The starting design is an antibody Fv directed at a DUF4873 domain-containing protein from Nocardia, and it sits across the target's strands and an adjoining loop. All structures and binding calls here come from prediction, not measurement.

Target sequence: MSFGHGHENDHFDGYAGAAELTVGETPLRVEVTMRGFFHPADGRYQWYGRVVSDDLAELVGSRKSQVSIRTEHGSASATVWEPDLWGRYRIRGFGMPPFEISGIADEEN

Starting design: VH: QVQLVQSGAEMKKPGASVKVSCKASGYTFTDSAIHWVRQAPGQGLEWMGWIIPYNGKTNYAQKFQDWVTMTRDTSINTAYMELRLRSDDTAVYYCARDRRPLIANSLWDWGQGTLVTVSS VL: DIQMTQSPSFLSASVGDRVTITCRASQGDDNFLAWYQQKPGKAPKLLIYAADELQRGVPSRFGGSGSGTEFTLTISSLQPEDFATYYCQQEKGLTLTFGPGTKVEIK

Binder residues carry the prefix HC (heavy chain) or LC (light chain), and unprefixed residues belong to the target. Numbering is sequential along each chain.

HC W50, HC I52 and LC L94 surround the target's L85, while HC A33 and HC R100 rest against W86. In CDR-H3, the backbones of HC L102 and HC I103 hydrogen-bond to R88 and R50. LC N31 and LC F32 lie against Y48, and LC D29, LC D30, LC D52 and LC E91 form salt bridges with target arginines. This design is the initial template, and any candidate that improves on the template replaces it.

The first candidate combines HC S32->K and LC G93->D. Its predicted affinity is annotated as a decline from the template. HC S32 only grazes W86, whereas the LC G93 backbone hydrogen-bonds to E82 and R90. An aspartate there could repel E82, but the candidate cannot be placed reliably, and neither mutation can be singled out.

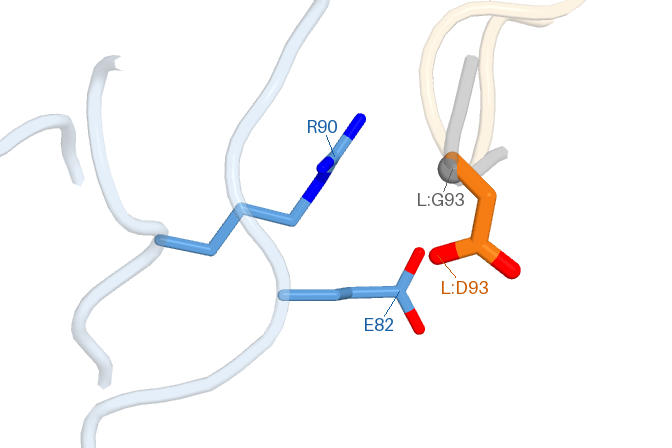
LC G93->D near target E82 and R90, laid onto the earlier pose, with the old side chain gray, the new one orange and target residues blue. Here and below, any dashes link polar atoms that lie close in one sampled model; some don't hold up in repeat predictions, and the text doesn't count them.

Checked in silico, HC R100->P with LC G93->D looks like a downgrade. Proline removes the long side chain lying against W86 and restricts the loop backbone. Again no dependable pose emerges. The recurring aspartate is a suspect, although it is never tested alone.

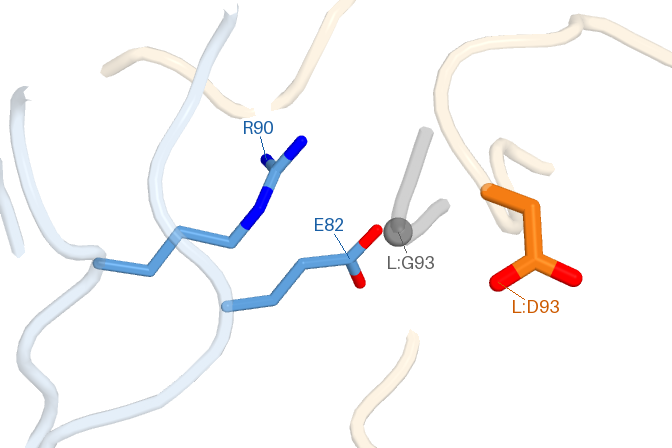
LC G93->D with target E82 and R90.

Following HC P101->T, predicted affinity increases over the template. The proline scarcely reaches R88, while the threonine hydrogen-bonds to it through the backbone, taking over from HC L102. The pose shifts: HC L102 replaces HC I103 against T33, LC N31 leaves Y48, and HC R100 nears the like-charged R88. Removing the proline ring plausibly lets the loop settle more comfortably. The mutation is carried forward.

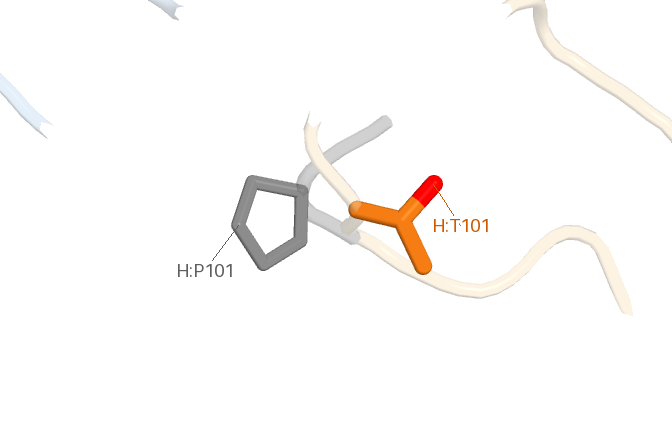
HC P101->T, with the old binder laid onto the new pose and no target residue close enough to draw.

For HC S32->L with HC D98->M, the predicted binding verdict is strongly unfavorable. Both original residues are small and polar and only brush W86, with HC D98 also skimming L85. The candidate has no trustworthy pose. Larger hydrophobic groups may crowd this loop or disturb the binder's own structure.

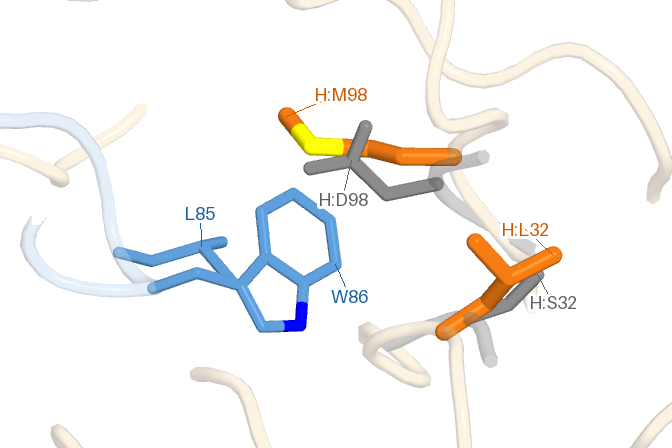
HC D98->M and HC S32->L near target L85 and W86, laid onto the earlier pose.

HC D98->I with HC R100->S is annotated as a steep decline in predicted affinity. Serine is too short to reproduce the arginine's packing on W86, a loss that relief from repulsion by R88 might not offset. HC D98 may also help shape CDR-H3. With paired mutations and an uncertain pose, both explanations remain tentative.

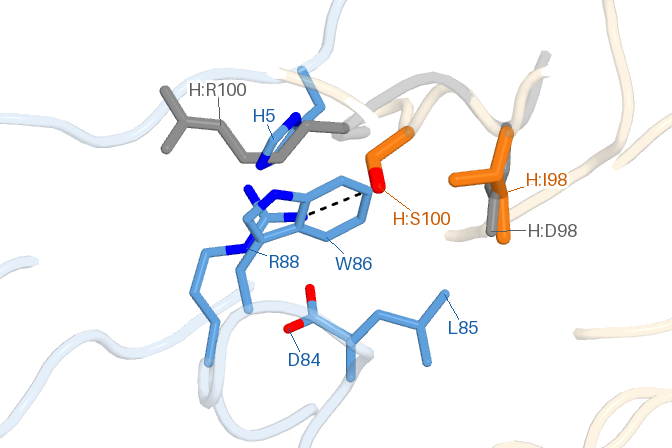
HC R100->S and HC D98->I with target D84, L85, W86 and R88.

In silico, HC N105->W looks like a major downgrade. The asparagine makes only marginal contact with R50, D84, W86 and R90, and the tryptophan variant finds no credible placement. A residue hemmed in by these neighbors probably has little room for an indole ring.

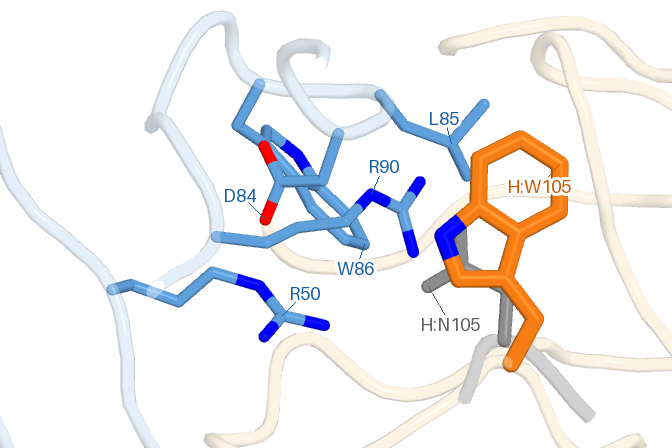
HC N105->W among target R50, D84, L85, W86 and R90.

After LC R56->F, predicted affinity is roughly maintained. The arginine just skims F3, and the phenylalanine makes no lasting contact, although LC D30 gains packing on W81. The position appears peripheral in this pose, and the template is unchanged.

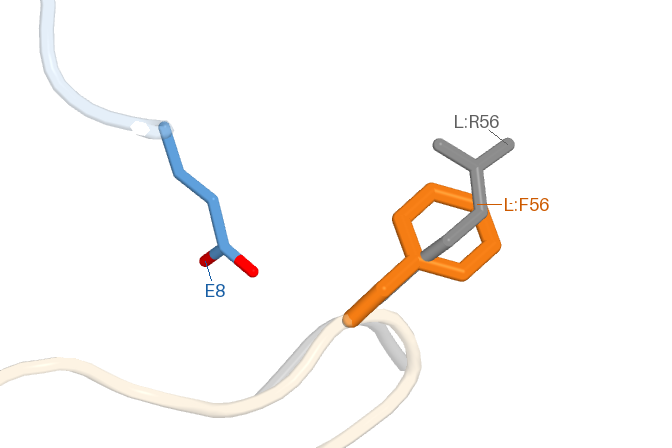
LC R56->F near target E8, with the old binder laid onto the new pose.

Looking at LC N31->Y with LC D52->V, the computed verdict is favorable. The asparagine hardly meets R92, whereas the tyrosine packs against Q46, R92 and F94. At LC position 52, a hydrogen bond to H39 gives way to valine packing on F37 and H39. Both replacements offer nonpolar surface to aromatic neighbors, which may outweigh LC E91 approaching the like-charged E82 as the pose shifts. The pair enters the template with the credit undivided.

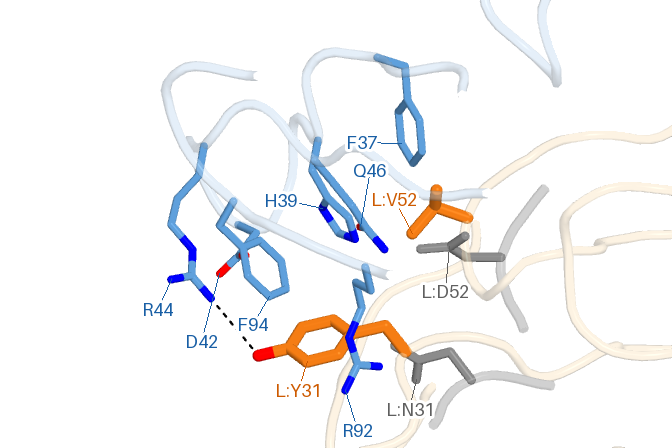
LC N31->Y and LC D52->V with target F37, H39, Q46, R92 and F94.

The annotation for LC F32->N is a drop in predicted affinity. Phenylalanine packs against Y48, while asparagine makes only glancing contact with R50 and R90. The binder moves, gaining some packing on L85 and W86 but losing that of HC R100 on R88 and HC L102 on R50. The aromatic contact seems to help hold the pose.

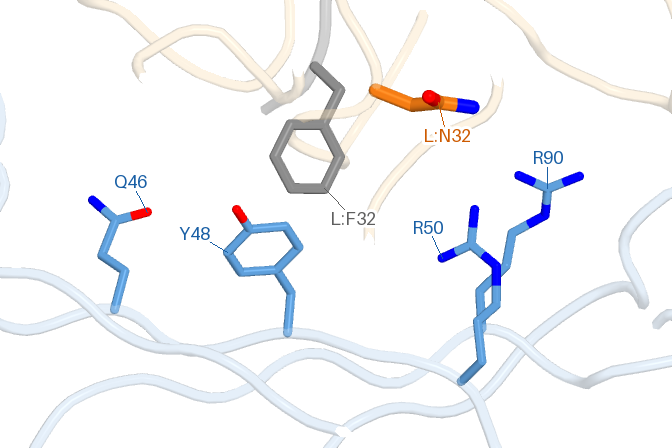
LC F32->N with target Q46, Y48, R50 and R90.

Checked computationally, HC W50->L with LC F32->V looks like a large downgrade. Leucine still packs on L85, but valine misses Y48 and only brushes R90. In the shifted pose, HC T101 loses its bond to R88 and HC L102 leaves M34. A small hydrophobic residue apparently cannot stand in for LC F32, though the cost of shrinking HC W50 cannot be separated out.

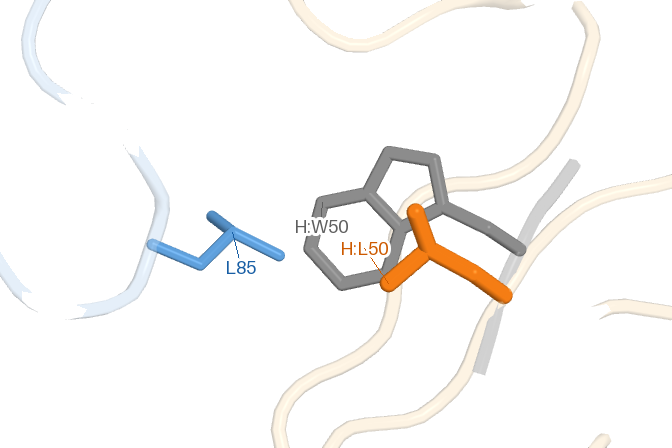
HC W50->L with target L85.

With HC R100->K and LC E53->R, predicted affinity rises relative to the template. Lysine preserves the packing on W86 and R88, despite the nearby positive charge of R88. The glutamate touches F3 and bonds to the G4 backbone, whereas the new arginine packs on F37 and bonds to the D106 backbone. The pose shifts, bringing HC R99 and LC Y49 into hydrogen bonds with the E108 backbone and HC W108 against that residue. A positive charge plausibly suits this acidic C-terminal tail, but neither mutation is isolated. Both are retained.

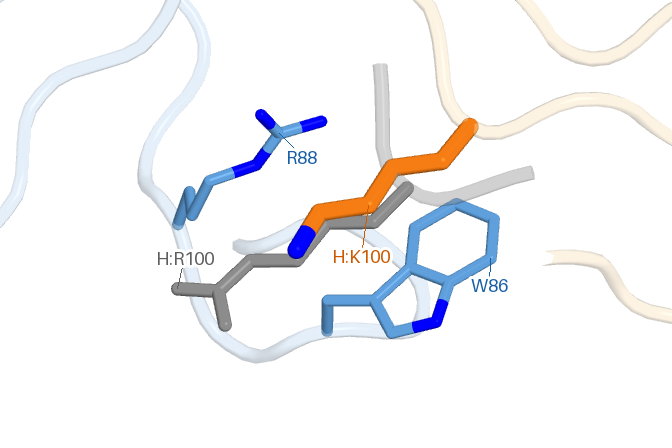
HC R100->K with target W86 and R88.

The modelled verdict on HC T101->Q with LC D29->Y is sharply unfavorable. Glutamine keeps the backbone bond to R88. Tyrosine, however, finds no stable partner, giving up the aspartate's packing and salt bridge with K64 and its backbone bond to R92. As the pose changes, LC G66 gains a bond to H39, but bonds to D106 and E108 disappear. The contacts point toward LC position 29, without clearing the glutamine.

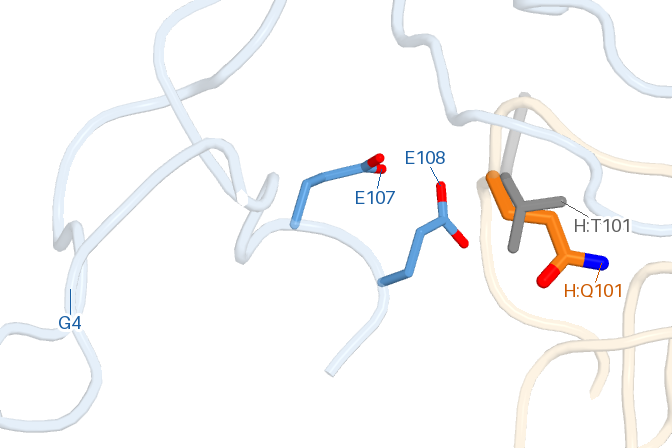
HC T101->Q with target G4, E107 and E108.

HC L102->P is annotated as a decline in predicted binding. Leucine packs against T33, M34, R35, Y48 and R50. Proline keeps the backbone bond to R50 but packs only on T33 and R35, and HC R99 and HC W108 release E108. The compact ring probably underfills this surface, and the template stands.

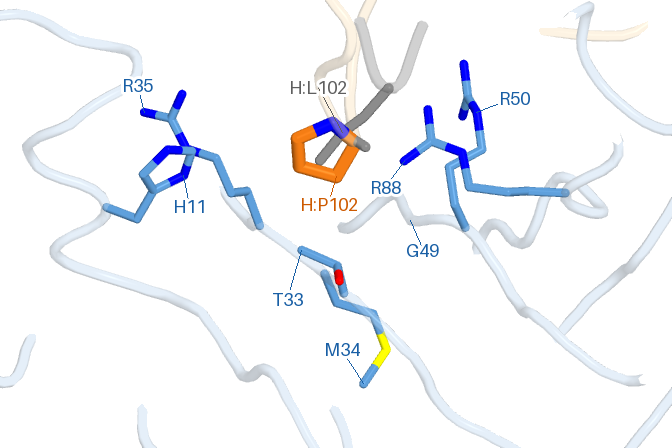
HC L102->P with target T33, M34, R35 and R50.

In silico, LC V52->D also looks like a downgrade. This reversion restores the hydrogen bond to H39 at the expense of packing on F37 and H39, and bonds to D106 and E108 are lost. It isolates a benefit of valine in this template, probably because nonpolar packing suits these rings better than a carboxylate does.

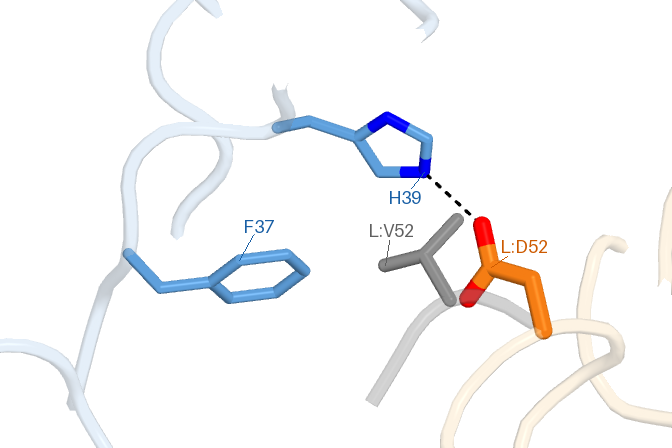
LC V52->D with target F37 and H39.

Following HC I103->D, predicted affinity decreases. Aspartate keeps the Y48 packing and the backbone bond to R50, and even adds a hydrogen bond to Y48. However, the pose shifts, HC R99 and HC W108 lose E108, and LC D30 takes over the K64 salt bridge from LC D29 while gaining another with R92. The local contacts do not explain the decline, though partly burying a charge may be costly.

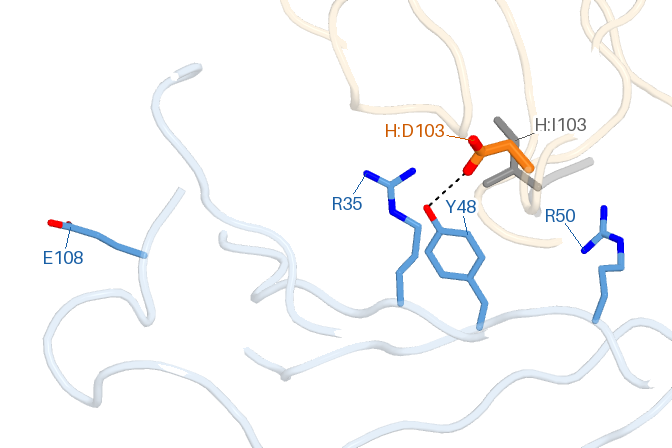
HC I103->D with target R35, Y48, R50 and E108.

The best design overall carries HC R100->K, HC P101->T, LC N31->Y, LC D52->V and LC E53->R. It is predicted to bind far better than the starting design, with moderate confidence in the modelled interface.

Final design: VH: QVQLVQSGAEMKKPGASVKVSCKASGYTFTDSAIHWVRQAPGQGLEWMGWIIPYNGKTNYAQKFQDWVTMTRDTSINTAYMELRLRSDDTAVYYCARDRKTLIANSLWDWGQGTLVTVSS VL: DIQMTQSPSFLSASVGDRVTITCRASQGDDYFLAWYQQKPGKAPKLLIYAAVRLQRGVPSRFGGSGSGTEFTLTISSLQPEDFATYYCQQEKGLTLTFGPGTKVEIK

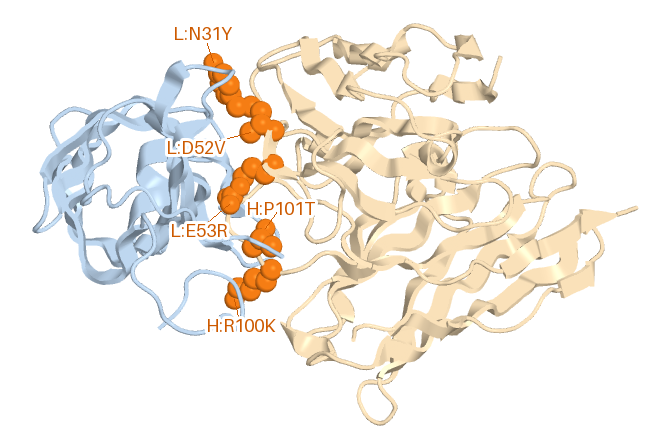
The whole final complex, with the target pale blue, the binder pale orange and side chains that differ from the start as orange spheres.

The predictions favor a binder that covers this target's strands with nonpolar side chains and meets its arginines partly through backbone hydrogen bonds. In CDR-H3, that means threonine at HC 101 bonding to R88, leucine at HC 102 spanning T33 to R35 and R50, and isoleucine at HC 103 against Y48. In the light chain, they favor an aromatic ring at LC 32 for Y48 and valine at LC 52 for F37 and H39. Tyrosine at LC 31, against R92 and F94, has support as part of a pair.

Around this core, the favored design encloses L85 with HC W50, HC I52 and LC L94, and lays a long side chain at HC 100 against W86. It pairs LC D29 with K64 and LC E91 with R90, and directs LC R53 toward the acidic tail. The predictions argue against proline at HC 101 or HC 102, aspartate at HC 103 or LC 52, a smaller residue at LC 32, and bulk at HC 105. Aspartate at LC 93 and hydrophobic replacements of HC D98 also warrant caution, although they are tested only alongside other mutations.